# Reading a minibinder interface, side chain by side chain

The target was a DUF3127 domain-containing protein from Bacteroidota: MSQFQLKNVRIKVINPTVQVSDKFSKREFVVTDSSNGNYPQDILFQSTQDKCALLDSFQLNDHVDVSFNIRGREWTSPQGEIKYFTSLEAWRIERASNAPAPPAPEDFGIPSGGGTPLETSNDESDDLPF

The starting design was a helical minibinder of 90 residues: SSIFYEFAIFLTDMVDYLGKEYGIPESIAKEFKKKAIDNFDKDEEDIRKALMDVVKNADEKYREKALELAENALQVVAKFKKKEEEEESQ

Predicted structure:
């Protein structure tokens, strides 16, 4: 099954988990994708079963990356009309990976060996002496 | 199983859509979803019986539309039961 991801989207709506039956639950949520600038898109997702809990760690207006599958179905109505149902099934939600890097003051020049702290910032350090 | 979750999602979407088109109260649509999904592991005749109980308990003014909804739900059941049989015979 192909993996899809929307990156750096804002959580707009979190609905409560609905127990559709004793054996099936689902939870809907909406994100806003503003990557097109002038044409923000409000996109409905759902999670099912134990994945309903993914939303427990997030709040409205959090920026997240959503990993999901697309499910689509054709159904023919009793009157002969053909209907298509599409759903976006989220299976992972993470805080957005596009967060800005910590600032790196030019002058403190203590780039630690190897990987930067992190954090640092400073180097001042909190870690940084200070 | 995978077939069960595909069935549950599809059945939910179809019942919600057709229930709105027919003007059926959400309480009745909820009963159809619950009975079809919870009984999917049973024989089609048992599922039919459970859905016909929902029809019988509906207010008389909705009973004709509830019967149409039940028949559509049973068609979805039959479709997914056939998929199960095909997978088991592979």

The site lay mostly on the target's strands. On one side, V20 and F24 flanked S21, D22 and K23. On the other, the aromatic W75 and F85 accompanied the positively charged R71, R73 and K83. The binder's first helix reached both regions, its second lay against the stretch from V20 to F24, and its fourth touched W75 and P78.

Everything you will see here, structures and binding outcomes alike, was computed rather than measured. Each trial made replacements in the binder and was compared with the best design up to that point, which I will call the working design.

## Trial 1

As long as T12→V/I37→H/N72→F was included, the binder was predicted to underperform the working design. Locally, things looked reasonable: V12 settled against the target's F24 and K26, H37 hydrogen-bonded to its S21, and F72 reached its S77. Elsewhere, though, the binder's D13 lost its salt bridge to the target's R73, and D38 let go of S21. Those losses may have outweighed the gains.

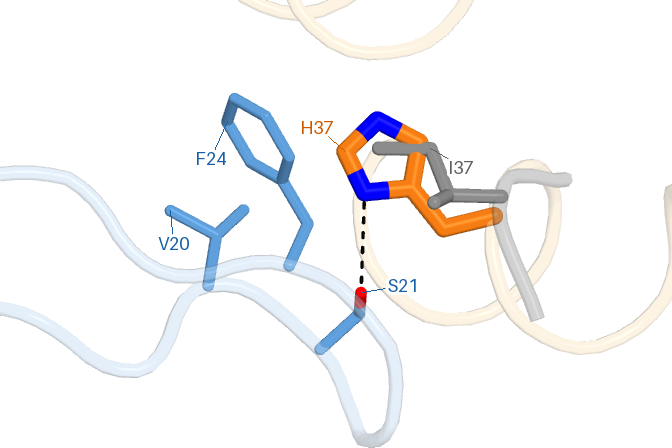
The I37→H replacement beside target V20, S21 and F24, with the old side chain gray, the new one orange and target residues blue. Dashes in these pictures mark polar contacts in a single prediction; some don't hold up in repeat predictions, and the text doesn't count them.

## Trial 2

Now, when it came to F4→W/T12→W, predicted binding got worse. On the first helix, W4 added a contact with the target's F24, and W12 spread over its V18, V20, F24 and K26. On the second, however, K33 and K34 lost their hold on the target. I would infer that the extra bulk unseated the neighboring helix.

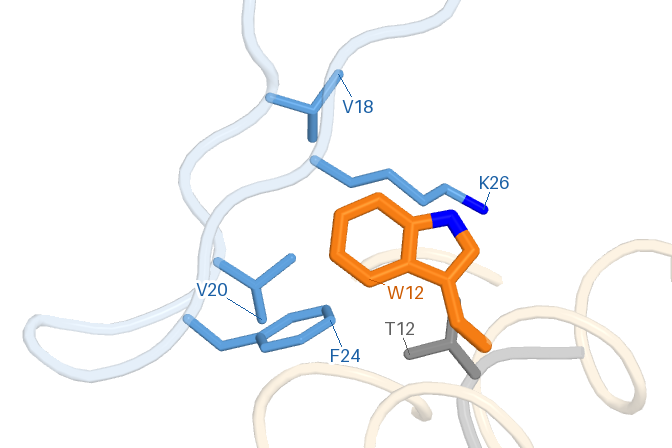
T12→W with target V18, V20, F24 and K26.

## Trial 3

A note on D13→W/K33→V: predicted binding fell sharply. The binder's D13 had paired with the target's R73 and leaned on its F85, while K33 had rested on its V20. Tryptophan removed a complementary charge and valine shortened the reach, but the complex could not be modelled with confidence, so I cannot say which mattered.

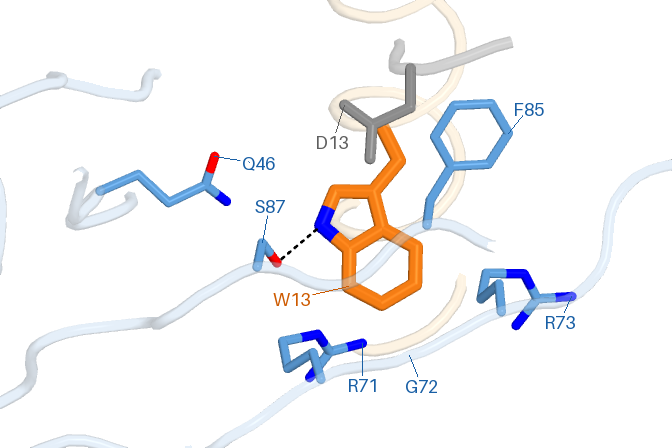
D13→W among target Q46, R71, R73, F85 and S87.

## Trial 4

We come to F10→D/D13→Y, where the computed call was unfavorable. The binder's F10 had lain against the target's R73, W75 and F85. Aspartate formed a salt bridge with R73 but reached neither ring, while Y13 kept F85 and gave up its own bridge. The charge pair had effectively moved along the helix, probably at the cost of nonpolar packing.

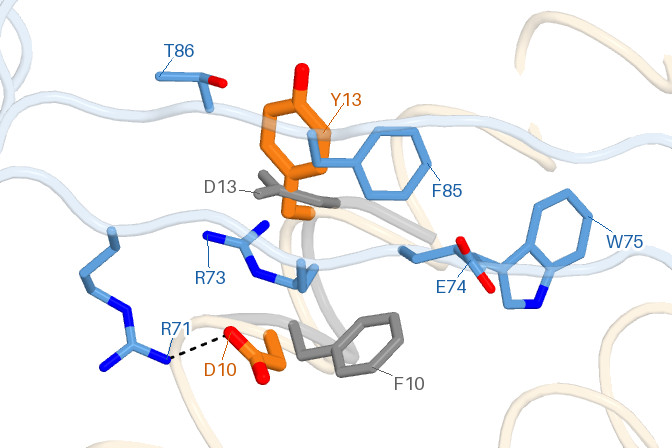
F10→D/D13→Y near target R71, R73, W75 and F85.

## Trial 5

With F4→D/E6→Y/K34→H in place, the binder was expected to fall short of the working design. D4 lost the contact that phenylalanine had made with the target's K23. Y6 traded a salt bridge to the target's R71 for a hydrogen bond and packing, and H34 kept the target's S21 but no longer paired with D22. Any of these losses could have contributed.

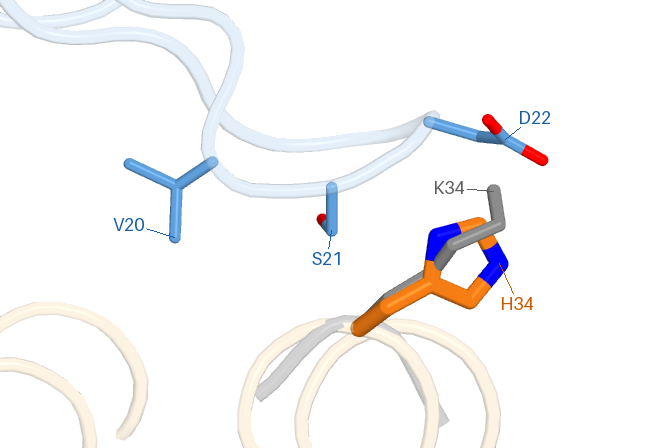
K34→H beside target V20, S21 and D22.

## Trial 6

Turning to F10→D/T12→W, modelled binding got worse. This time D10 bridged to both R71 and R73 of the target, yet again left W75 and F85. W12 covered the same broad patch as before, and the binder's K34 again came away from the target's S21 and D22. Even pairing with both arginines did not rescue this combination.

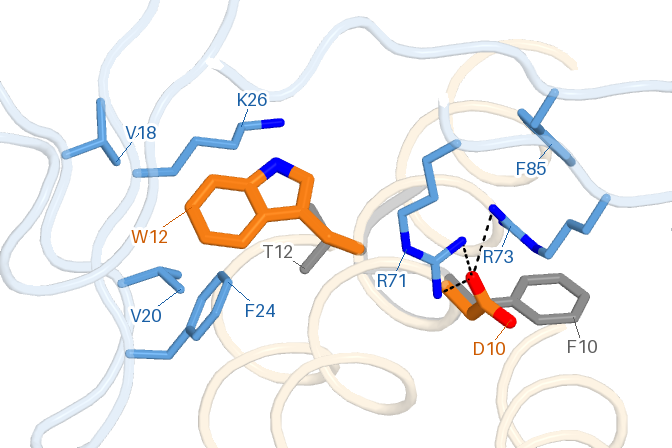
F10→D/T12→W with target V18, V20, F24, K26, R71, R73 and F85.

## Trial 7

For F10→Q/L18→I, predicted binding went down. On the binder's first helix, I18 touched the target's W75 just as leucine had, whereas Q10 kept only R73 and lost both aromatic partners. A neutral polar side chain thus shed the same packing as aspartate, suggesting that position 10 needed a nonpolar group able to reach W75.

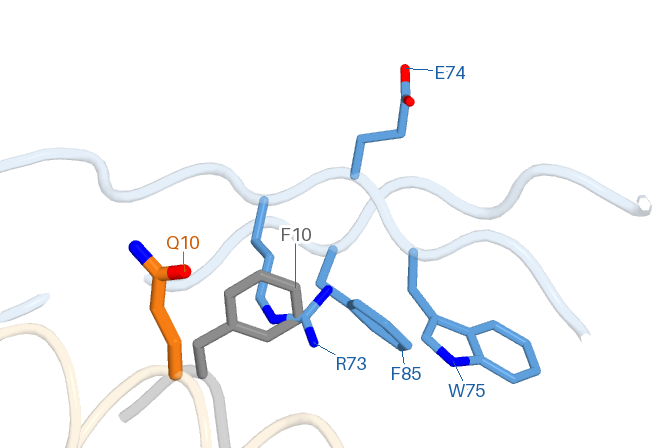
F10→Q near target R73, W75 and F85.

## Trial 8

D13→I/D41→S was evaluated for its effect on binding, and the prediction was roughly neutral. Both replacements removed salt bridges, to the target's R73 and K23 respectively, although I13 still rested on F85. The binder's Y17 and L18 also left W75. In possible compensation, the binder's E6 picked up R73 and its E21 paired with the target's K83. The working design stayed unchanged.

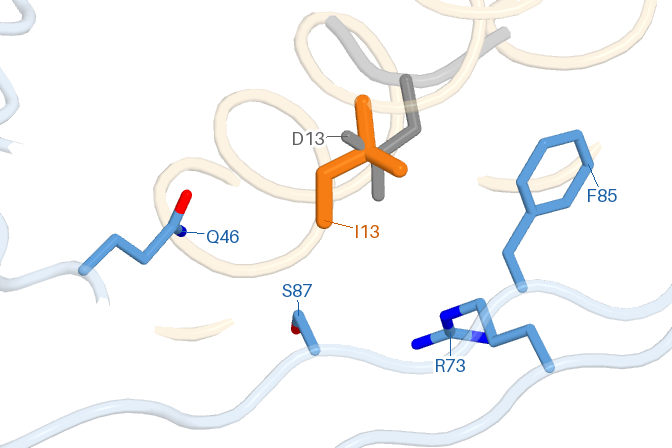
D13→I among target Q46, R73, F85 and S87.

## Trial 9

As long as I9→L/F10→M/K33→I was included, the binder was predicted to track the working design closely, and the set was not kept. L9 held the target's F24 and exchanged R71 for R73 and E89, while I33 only grazed its V20. M10 lost the target's F85 but, unlike aspartate or glutamine, retained W75. Its flexible, nonpolar chain seemed a workable substitute for the ring.

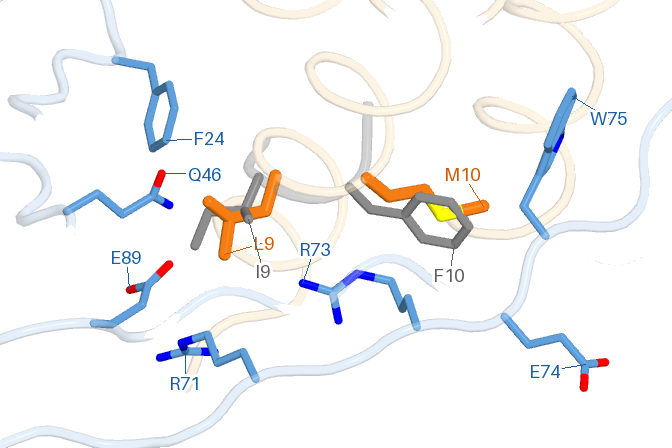
I9→L/F10→M with target F24, R71, R73, W75 and E89.

## Trial 10

Now, with F4→Y/T12→F, predicted binding got much worse. Y4 scarcely reached the target's K23, and F12 lay on its V20 and K26 without engaging F24. The binder's K33, I37 and D38 each lost a contact. As with tryptophan, a ring at position 12 coincided with a loosened second helix, though Y4 may have shared the blame.

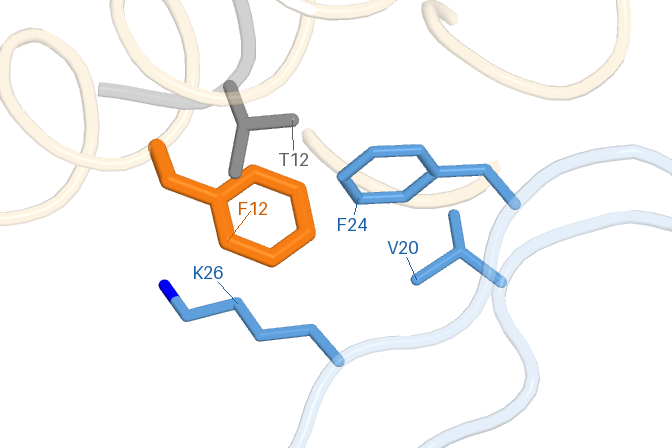
T12→F beside target V20, F24 and K26.

## Trial 11

A note on D13→Y/D38→N: computed binding stayed about level, so neither was carried forward. The binder's D38 had hydrogen-bonded to the target's S21 and nearby backbone, despite sitting close to the negative D22. Asparagine kept much of that network without the repulsion. Y13 lost its bridge to the target's R73 but reached T86 and S87, while the binder's M14, Y17 and L18 slipped off W75. Gains and losses may have cancelled.

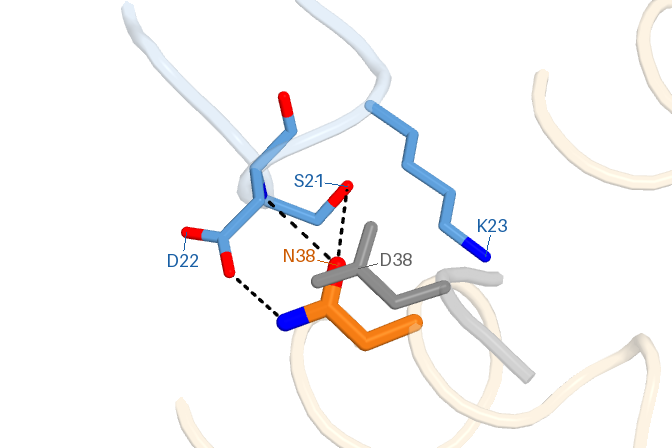
D38→N beside target S21, D22 and K23.

## Trial 12

For D13→I/D38→L, the computed call was strongly unfavorable. Leucine's side chain could not form hydrogen bonds, and it merely brushed the target's S21 and K23. I13 stayed on the target's F85, while the binder's M14, Y17 and L18 left W75. Because I13 had been tolerated alongside S41, I suspect the nonpolar L38 facing a polar turn, although it was never tested alone.

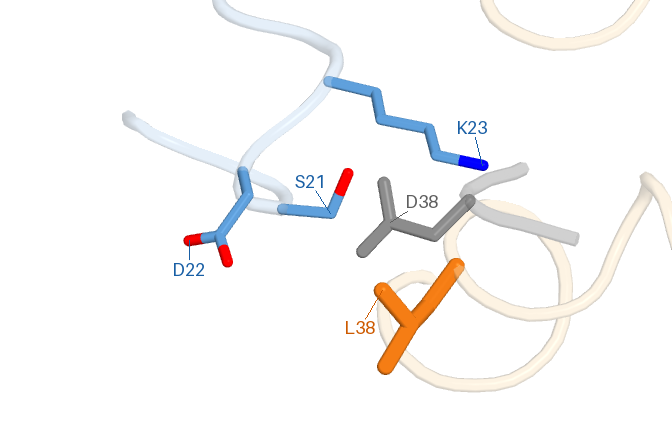
D38→L beside target S21, D22 and K23.

## Trial 13

With A8→M/I9→L/T12→V included, the binder was predicted to outbind the working design, and it took over that role. M8 and L9 kept their predecessors' partners, F24 of the target for both and R71 for L9. Where threonine had only grazed the surface, V12 packed against the target's F24 and K26.

The binder's Y5 also gained hydrogen bonds to the target's T48 and E89, although D41 lost its bridge to K23 and D38 loosened. A snugger nonpolar fit around F24 was a plausible explanation. Still, V12 and L9 had each appeared earlier without a gain, so the credit belonged to the combination.

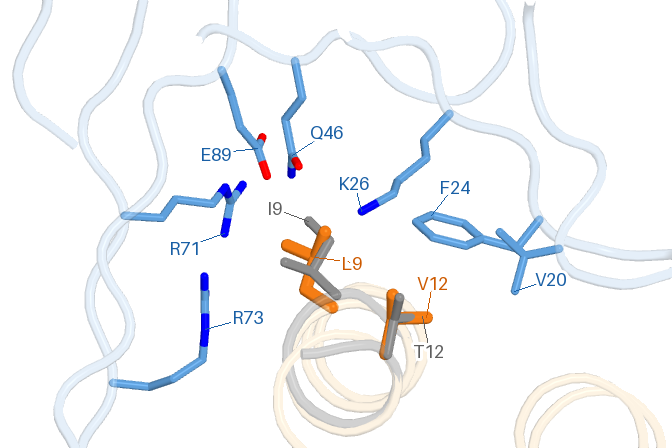
I9→L/T12→V with target V20, F24, K26, R71, R73 and E89.

## Trial 14

When it came to L18→K/D38→E, predicted binding stayed about where it was, and the pair was set aside. K18 kept the target's W75 and added a salt bridge to its E81. The longer E38 lost aspartate's hydrogen bonds while remaining near the target's negative D22. Perhaps the new bridge offset that loss; either way, those hydrogen bonds were not indispensable here.

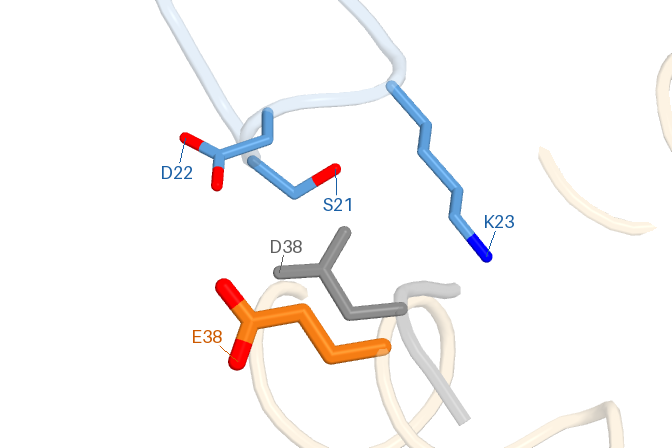
D38→E beside target S21, D22 and K23.

## Trial 15

With Y5→S/M8→L/D13→V, modelled binding dropped steeply. The binder's Y5 had hydrogen-bonded to the target's T48 and E89 and packed on R71. Serine also offered a hydroxyl, but was apparently too short to make lasting contact. L8 kept the target's F24 and V13 kept F85, yet the binder's salt bridges from positions 6 and 13 both disappeared. Losing the tyrosine and both arginine pairings together probably explained the size of the drop.

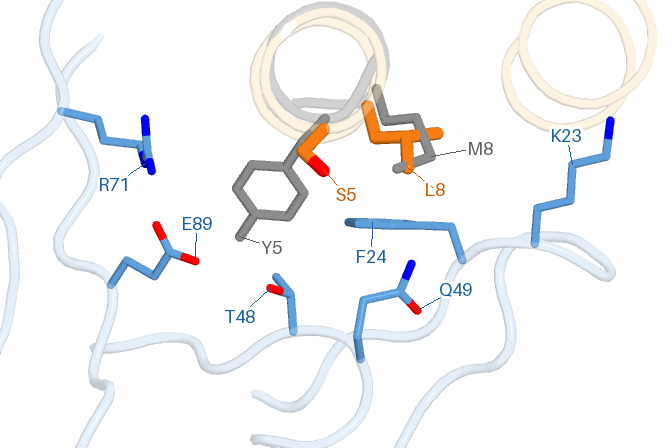
Y5→S/M8→L near target F24, T48, R71 and E89.

## Trial 16

F4→Y/K34→N/N72→M was evaluated next, and the predicted effect on binding was unfavorable. Y4 again made little contact with the target's K23. N34 exchanged a salt bridge with the target's D22 for hydrogen bonds, and M72 kept its W75 but lost P78. Each replacement gave something up, and I could not single one out.

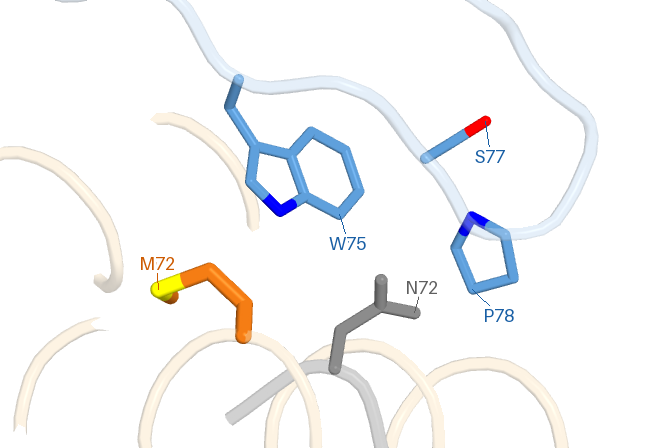
N72→M near target W75, S77 and P78.

## Trial 17

As long as F10→M/D16→N was included, the binder was expected to outbind the working design, so both were carried forward. M10 touched the target's R73 and W75, as F10 had in that design. D16 had only skimmed the target's K26, and N16 made no lasting contact.

Elsewhere, the binder's D41 regained its bridge to K23, D38 recovered a backbone hydrogen bond, and L9 gained R73 while leaving F24. M14 lost the target's F85. A small reseating may have helped, but the contacts at the replaced positions did not explain the gain.

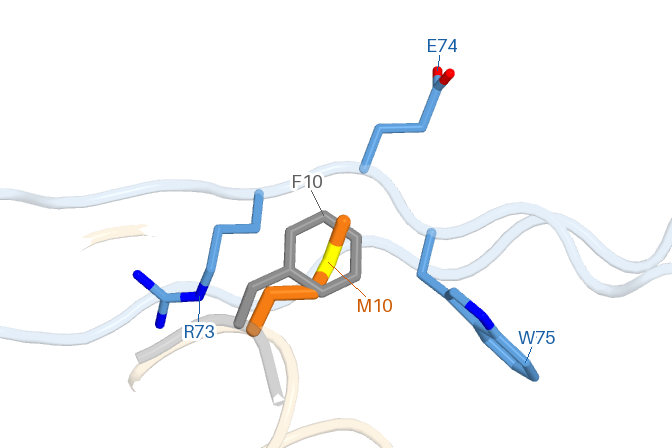
F10→M beside target R73, E74 and W75.

## Trial 18

Now, for I37→A/D41→I, predicted binding got worse. The binder's I37 had packed against the target's S21 and F24, and alanine was too small to keep that fit. I41 gave up the bridge to the target's K23, while the binder's V12 and K33 also lost contacts. Since the bridge had been lost before without a predicted decline, the missing bulk at position 37 was the likelier cause.

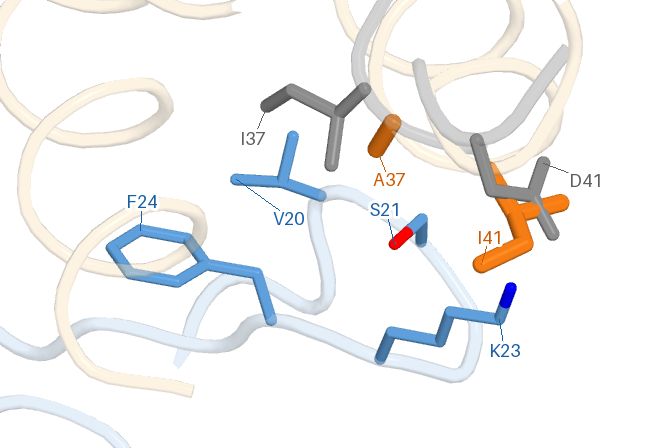
I37→A/D41→I with target V20, S21, K23 and F24.

## What the target asked of a binder

The best design overall came from trial 17 and carried A8→M/I9→L/F10→M/T12→V/D16→N. It was predicted to bind better than the starting design, with a confidently modelled interface.

Its sequence was: SSIFYEFMLMLVDMVNYLGKEYGIPESIAKEFKKKAIDNFDKDEEDIRKALMDVVKNADEKYREKALELAENALQVVAKFKKKEEEEESQ

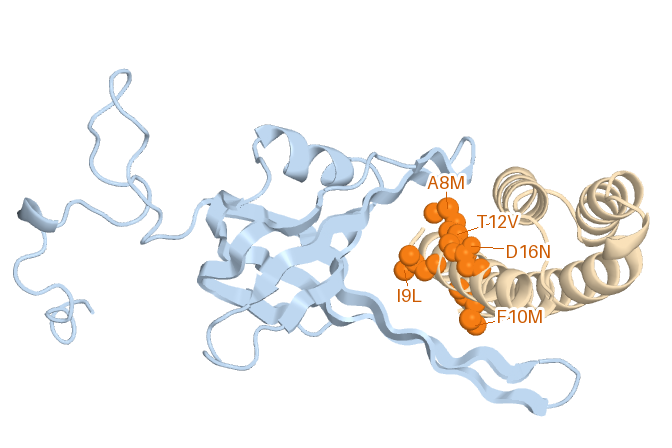
The whole final complex, with the target pale blue, the binder pale orange and side chains that differ from the start shown as orange spheres.

Because replacements always came in groups, the lessons remained inferences. The predictions favored nonpolar side chains of moderate size around the target's F24, supplied by the binder's M8, V12 and I37, with L9 against the nearby arginines. They favored methionine or phenylalanine at binder position 10, reaching the target's W75 alongside M14, Y17 and L18.

Around that packing, the favored design kept a long hydrogen-bonding side chain, Y5, for the target's T48 and E89. Its acidic E6, D13 and D41 met the target's R71, R73 and K23, although the latter two pairings could be lost without a predicted penalty in some combinations. Binder position 38 appeared to need a polar residue, and every set that replaced the binder's F4, K34 or N72 fared worse.

The predictions argued against aromatic bulk at binder position 12, polar residues at 10, leucine at 38, and shrinking positions 5 or 37. Above all, they favored side chains that fitted their own patch while leaving the neighboring helix seated on the target.